Student: An exposed leucine sits on a loop of this NUDIX hydrolase from Pseudonocardiales. How does an 85-residue minibinder fit around it?

The target: MARMEYYHDVAAPRARELLPAAYAIVRNGLGQVLLVRRTDDGYWELPGGRVEVGESASAAAVREVAEEAGVTIKVTGLAGVYSDPGHVLAYPGANTAIYQQFAVCFHAFTPARNATPDQKETSAAAWCDPEHATRLVMHPAVRQRLTDALTDPHRAHFD

The starting binder: SEEKKEEMLELAEKIVGLVDADYKGEKASAAETKELGKKYLELAKEFGLIYAFRQFVAYISSPEYMKKLSPEFKKMLEELKKAGQ

The predicted pose of the binder on its target:
């Protein structure tokens, strides 16, 4: 079942806990950014995911990029911290889990030329020119993170 | 051009390879790496990609690298960082 994502939406269910997540704005040698397409909802997203017990946020970002896009990266800086209470994720099931996302986003780089989706959680992985990347179909929270990192990369963003 | 974009990607890979070699204690020329870095910077300026150059420099001068790189490579990386400011 696809997760439901809400962003400042009056229809959002009440979150029961925080979901710690880490994402990366990954650039290659041409300054293109890495995006992945989610299998479950078909939206484009920054590579990343849940921070697990036993790893730092930056380690989670590195792990998730490798898993989702087959790319080895190094974190080069903090892009921002995104903990907007209006960002709610609901995972359907016997007991629907409802989270407020708490995300740390990193700048990262790789000399890699190719990206390969895992064909499980991600159906596509692509290097996109920045001006084209912001026109892909993505959830509002993801668009905000990407836009912040591309338009003001020298500042760590927070809400 | 597509040829120059391909050259930029090749330069990035080659420079990382040379920095990795020095990091591992293998023979690698800091002078060669510097010349390649200058060429990459010039191409980055030509395409309006100076921020990508800065991210590349951050990648090759990570704290992990800086702990083990030779003095010659550390000096070369600081020069490249300054040149890209």
């Amino acid at each position: 079942m696809a997760r439901m994502e809400y962003y400042h939406d009056v229809a959002a269910p009440r979150a029961r806990e925080l979901l710690p997540a880490a994402y990366a704005i990954v650039r290659n040698g041409l300054g293109q950014v890495l995006l992945v397409r989610r299998t479950d909802d078909g939206y484009w997203e920054l590579p990343g995911g849940r921070v697990e017990v036993g790893e730092s946020a930056s380690a989670a970002a590195v792990r998730e990029v490798a898993e989702e896009a087959g790319v080895t990266i190094k974190v080069t800086g903090l892009a921002g911290v995104y903990s907007d209470p209006g960002h709610v994720l609901a995972y359907p099931g016997a007991n629907t889990a409802i989270y407020q996302q708490f995300a740390v986003c990193f700048h990262a780089f790789t000399p890699a030329r190719n990206a390969t989706p895992d064909q499980k959680e991600t159906s596509a992985a692509a290097w996109c020119d920045p001006e084209h990347a912001t026109r892909l179909v993505m959830h509002p929270a993801v668009r905000q993170r990407l836009t912040d990192a591309l338009t003001d990369p020298h500042r760590a963003h927070f809400d | 051009s597509e040829e120059k974009k391909e050259e930029m990607l090749e330069l990035a890979e080659k420079i990382v390879g040379l920095v990795d070699a020095d990091y591992k204690g293998e023979k690698a020329s800091a002078a060669e790496t510097k010349e390649l870095g200058k060429k990459y910077l010039e191409l980055a300026k030509e395409f309006g990609l100076i921020y990508a150059f800065r991210q590349f420099v951050a990648y090759i001068s990570s704290p992990e690298y800086m702990k083990k790189l030779s003095p010659e490579f550390k000096k070369m990386l600081e020069e490249l960082k300054k040149a890209g400011q």

Tutor: Binder helices 1 and 3 flank that residue, Leu30, and helix 3 also lies across the target's strands near Phe109. All structures and binding outcomes here are computed, not measured. Each mutant is built on the baseline, the best design so far.

Student: Is E10D with Y51L predicted to improve on the start?

Tutor: No, it is a predicted step backward. Binder Asp10 gains a salt bridge to target Arg113, but where Tyr51 lies against target Arg27, Pro153 and His154, leucine reaches only Pro153. Binder Gln55 also loses its contacts. The missing ring may outweigh the new charge pair.

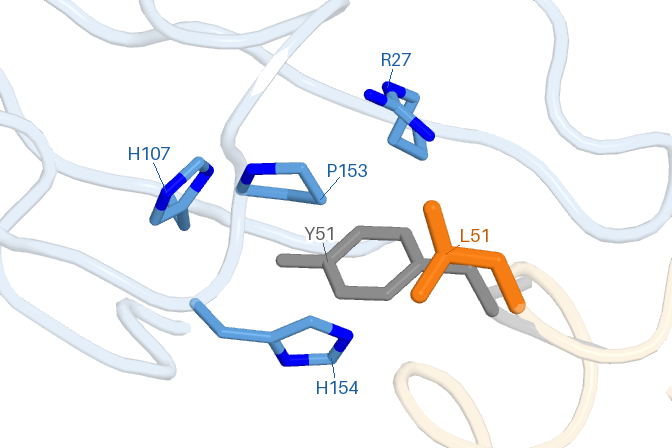
Y51L is shown with the old side chain gray, the new one orange, and target Arg27, His107, Pro153 and His154 blue. Throughout, dashed lines are the polar contacts of just the one model drawn; the text goes by what most predictions agree on, which may be fewer bonds.

Student: Does Y65S cost us anything?

Tutor: Yes, predicted binding drops. Tyrosine and serine at this helix 4 position both only graze target Lys74, so the contacts don't explain it.

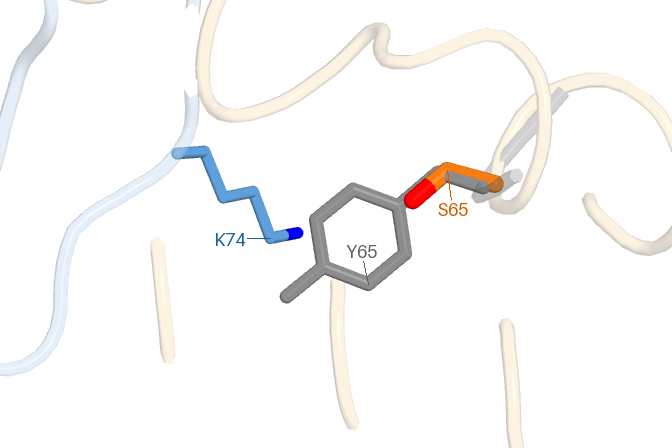
Y65S is shown beside target Lys74.

Student: Is E13Q with Y59D favorable?

Tutor: No, it is modelled as highly unfavorable. Binder Gln13 meets target Pro111 instead of forming a salt bridge with Arg113. Binder Tyr59 covers target Lys74, Phe109 and Pro111, whereas aspartate rests on Thr76, and the binder shifts. A small charged group probably suits that largely nonpolar patch poorly, though either change could contribute.

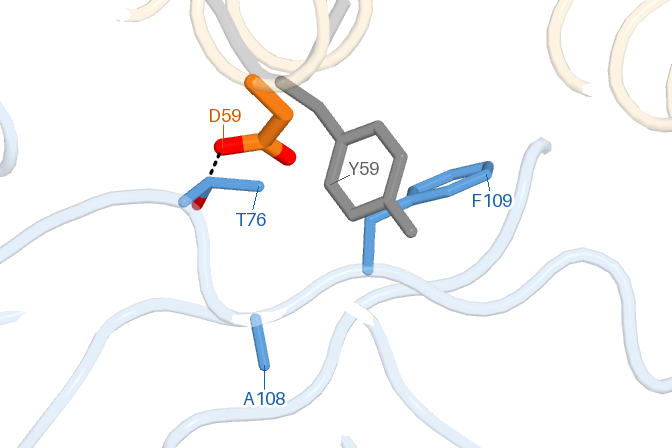
Y59D is shown near target Thr76, Ala108 and Phe109, with the old binder laid onto the new pose.

Student: Does Y51N with F56I make a better or worse binder?

Tutor: A worse one, by prediction. Binder Ile56 keeps the phenylalanine's contact with target Phe109, but Asn51 merely brushes target His154. Losing the tyrosine's broad surface is again a plausible cause.

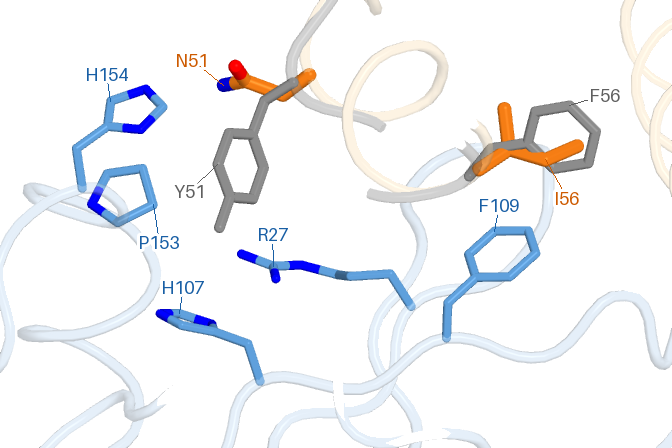
Y51N and F56I are shown with target Arg27, His107, Phe109, Pro153 and His154.

Student: How does L9E rank against the baseline?

Tutor: Far below it in predicted binding. Binder Leu9, on helix 1, nestles against target Gly29 and Leu30. With glutamate, the binder cannot be placed reliably, perhaps because burying a charge against this loop is costly.

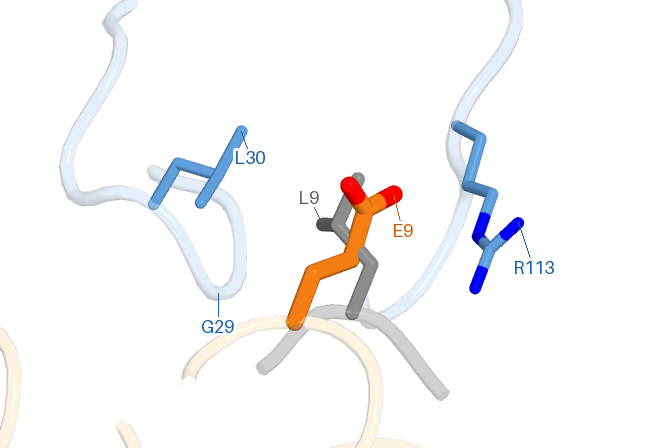
L9E is shown with target Gly29, Leu30 and Arg113.

Student: Is A12F expected to be an improvement?

Tutor: No, the prediction is a large step backward. Binder Ala12 scarcely reaches target Pro111, while phenylalanine contacts Asn28, Gly29, Phe109, Thr110 and Pro111. More contact need not mean a better fit: the ring may crowd a space suited to a methyl group.

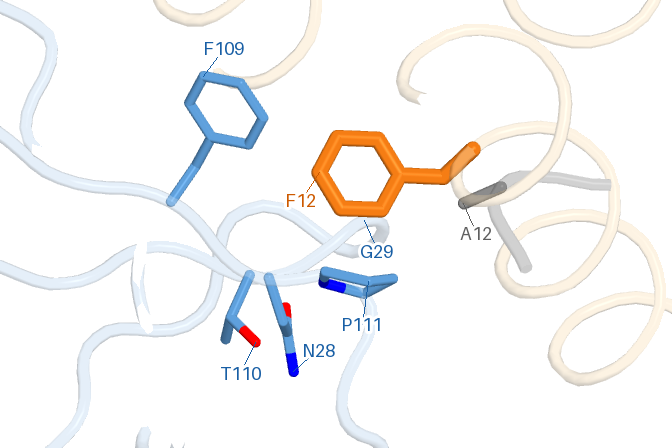
A12F is shown among target Asn28, Gly29, Phe109, Thr110 and Pro111.

Student: Is there a cost to M8T with Y40S?

Tutor: Yes, much of the computed binding is lost. Binder Thr8 touches target Leu30 as methionine does. On helix 2, however, serine cannot reproduce Tyr40's hydrogen bond to the backbone of target Gly29, presumably being too short. Binder Leu9 also slips off that glycine. The two changes' shares are unknown.

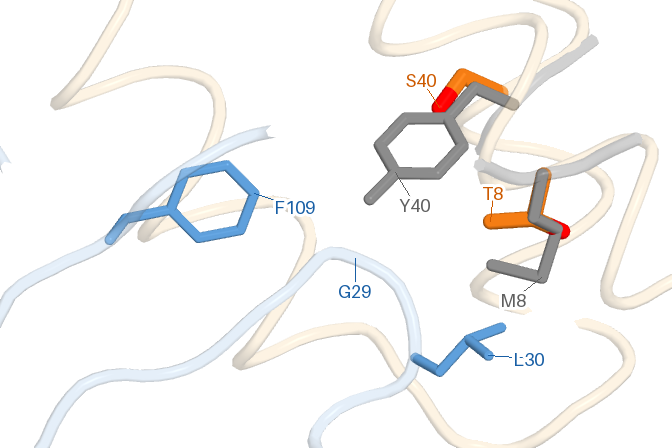
M8T and Y40S are shown with target Gly29, Leu30 and Phe109.

Student: Would R54I with Y65F be favorable?

Tutor: No, strongly unfavorable in the prediction. Binder Ile54 settles against target His154, and Phe65 against target Lys74, where the original residues make only glancing contact. Binder Gln55 leaves target Phe109, but that hardly explains so large a drop.

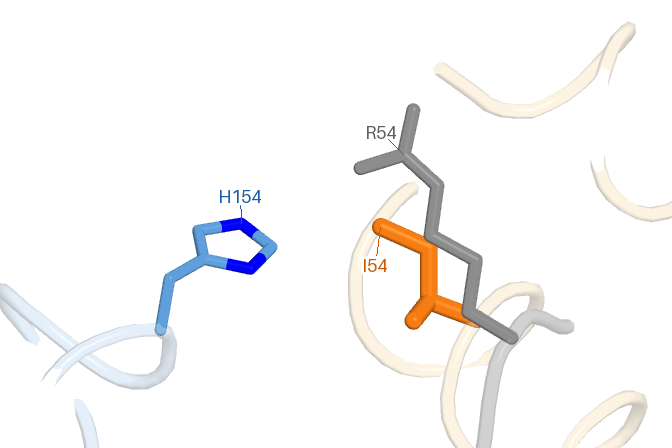
R54I is shown beside target His154.

Student: Is the binder better or worse with Y51N and Y59H?

Tutor: It is predicted to be worse. Binder Asn51 holds none of the tyrosine's contacts. Binder His59 keeps target Phe109 and adds Thr76, but gives up Lys74 and Pro111. Contacts rearrange elsewhere too, and binder Gln55 loses its hydrogen bond. Both smaller side chains may cover their patches less well.

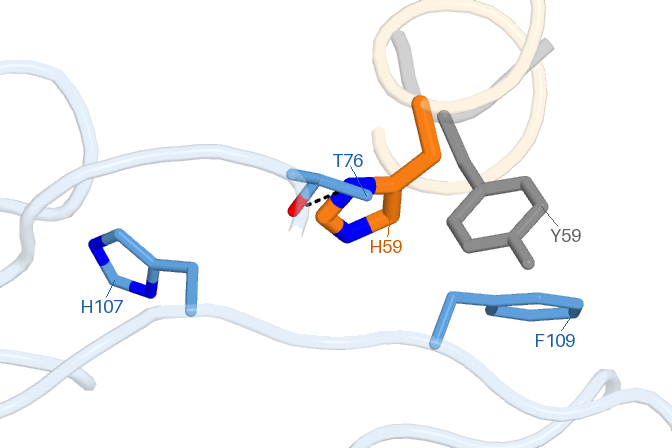
Y59H is shown near target Thr76, His107 and Phe109, with the old binder laid onto the new pose.

Student: Where does M8F with Q55V rank?

Tutor: Far below the baseline, as modelled. Binder Phe8 still meets target Leu30. Binder Gln55 hydrogen-bonds to target Thr76 and leans on Phe109, whereas valine, with no polar group, contacts Arg27 instead. Binder Leu49, Tyr51 and Ala58 each lose a contact too, so either change may unsettle helix 3.

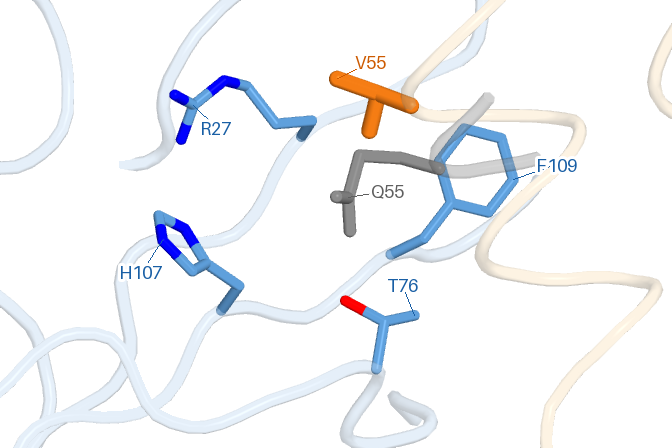
Q55V is shown with target Arg27, Thr76, His107 and Phe109.

Student: Does M8I improve on the baseline?

Tutor: Yes, it is a predicted improvement. Binder Met8 rests on target Leu30, while isoleucine contacts both Leu30 and Gly29. A compact, wholly nonpolar side chain may fit more snugly beside glycine's open backbone. M8I joins the baseline.

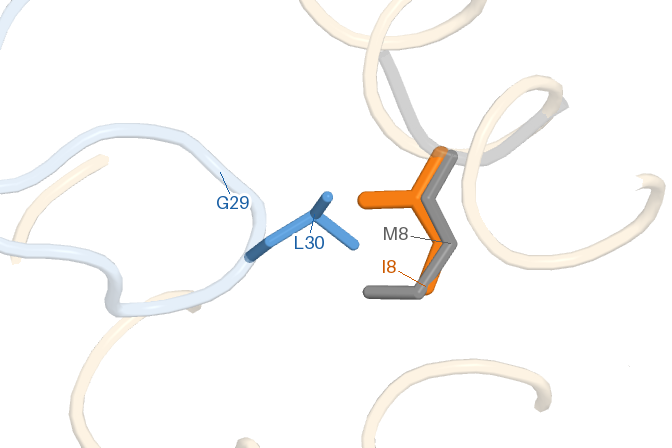
M8I is shown against target Gly29 and Leu30.

Student: With Ile8 in place, does L9E cost anything?

Tutor: Yes, expected binding falls sharply. Binder Leu9 now lies along target Asn28, Gly29 and Leu30. Glutamate keeps only Leu30 of those and touches target Arg113. That nearby positive charge apparently cannot compensate for lost nonpolar packing.

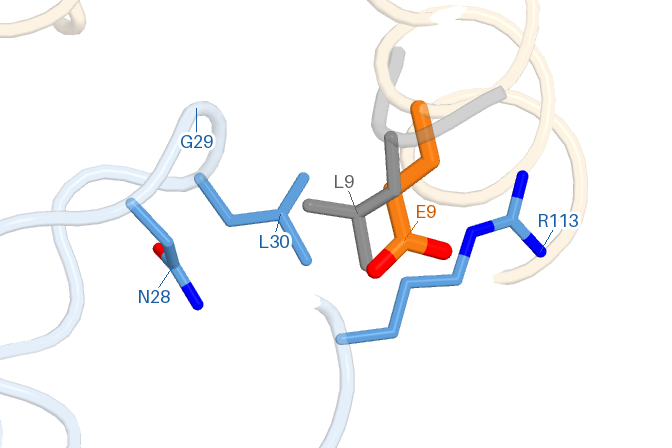
L9E is shown with target Asn28, Gly29, Leu30 and Arg113.

Student: Is E10Q with Y51L a favorable pair?

Tutor: No, it is computed to be very unfavorable. Binder Glu10 rests against target Arg113 in this baseline, and glutamine only skims it. Binder Leu51 has no lasting contact, and Gln55 lets go of target Thr76 and Phe109. The tyrosine may help hold helix 3 in position.

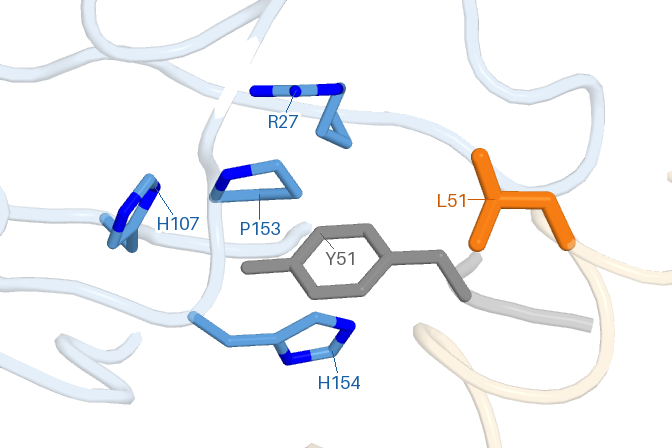
Y51L is shown with target Arg27, His107, Pro153 and His154.

Student: Do T33A and A52I give a better or worse binder?

Tutor: A better binder, by prediction. Binder position 33, on helix 2, makes no steady contact either way. Binder Ala52 only brushes the target, while isoleucine reaches target Arg27, Gly29 and Gly31. Binder Tyr51 gives up that arginine, but Leu9 gains target Arg113 and Tyr59 gains target Thr110. Filling a gap at 52 is a plausible reason, though no mutant separates the two changes. Both join the baseline.

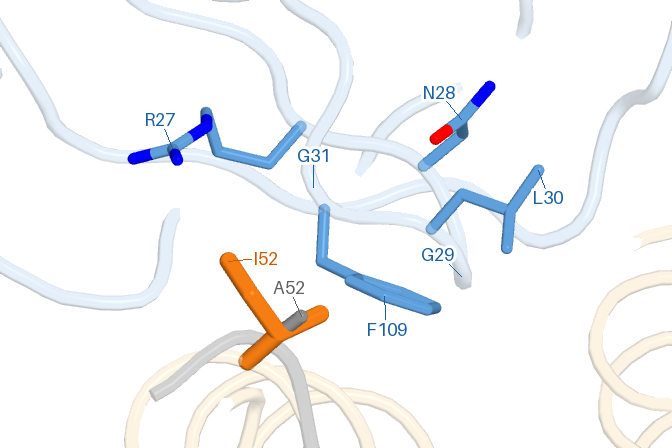
A52I is shown with target Arg27, Asn28, Gly29, Leu30, Gly31 and Phe109.

Student: How should L49Q with Y59F be ranked?

Tutor: Far below the baseline in modelled binding. Binder Leu49 presses on target Leu30, while polar glutamine hardly reaches Leu30 or Gly31. Binder Phe59 retains target Lys74, Phe109 and Pro111 but loses Thr110. Poorer cover of the loop, the missing hydroxyl, or both could be responsible.

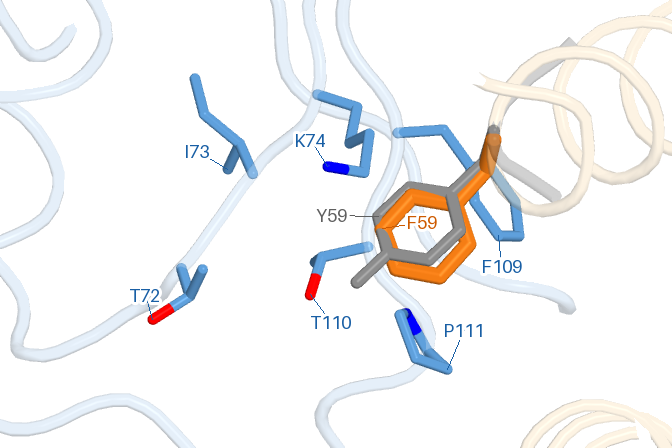
Y59F is shown with target Thr72, Ile73, Lys74, Phe109, Thr110 and Pro111.

Student: Which design comes out best overall?

Tutor: The one carrying M8I, T33A and A52I. It is predicted to bind far better than the start, with a confidently modelled interface.

Its sequence: SEEKKEEILELAEKIVGLVDADYKGEKASAAEAKELGKKYLELAKEFGLIYIFRQFVAYISSPEYMKKLSPEFKKMLEELKKAGQ

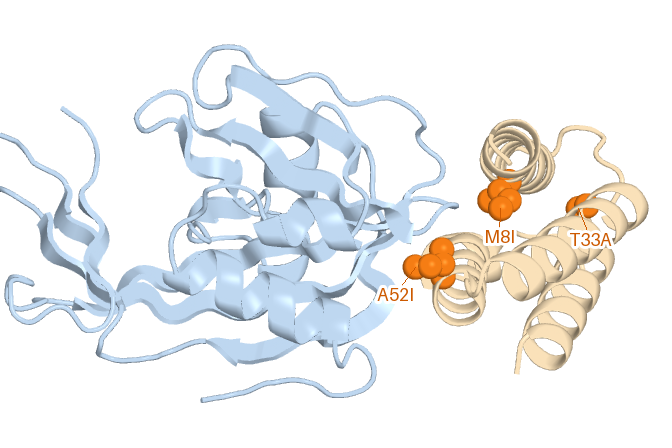
The whole final complex is shown with the target pale blue, the binder pale orange, and side chains that differ from the start as orange spheres.

Student: So what does this target want from a binder?

Tutor: The predictions favor aliphatic side chains around the target's Gly29 and Leu30 loop: binder Ile8, Leu9, Leu49 and Ile52, with Tyr40 hydrogen-bonding to the loop's backbone. Over target Phe109 and Pro111, they favor cover from binder Val16, Phe56 and Tyr59. Binder Tyr51 supplies a ring against target Pro153 and His154 and, in the best design, a hydrogen bond to His107. Polar partners complete the interface: binder Gln55 for target Thr76, and binder Glu6 and Glu13 for target Arg113.

In the binder, the predictions argue against glutamate at 9, a bulky ring at 12 and serine at 65. Less certainly, since those changes come in pairs, they also disfavor shrinking the tyrosines at 40, 51 and 59, making 49 polar, or removing the hydrogen-bonding group at 55.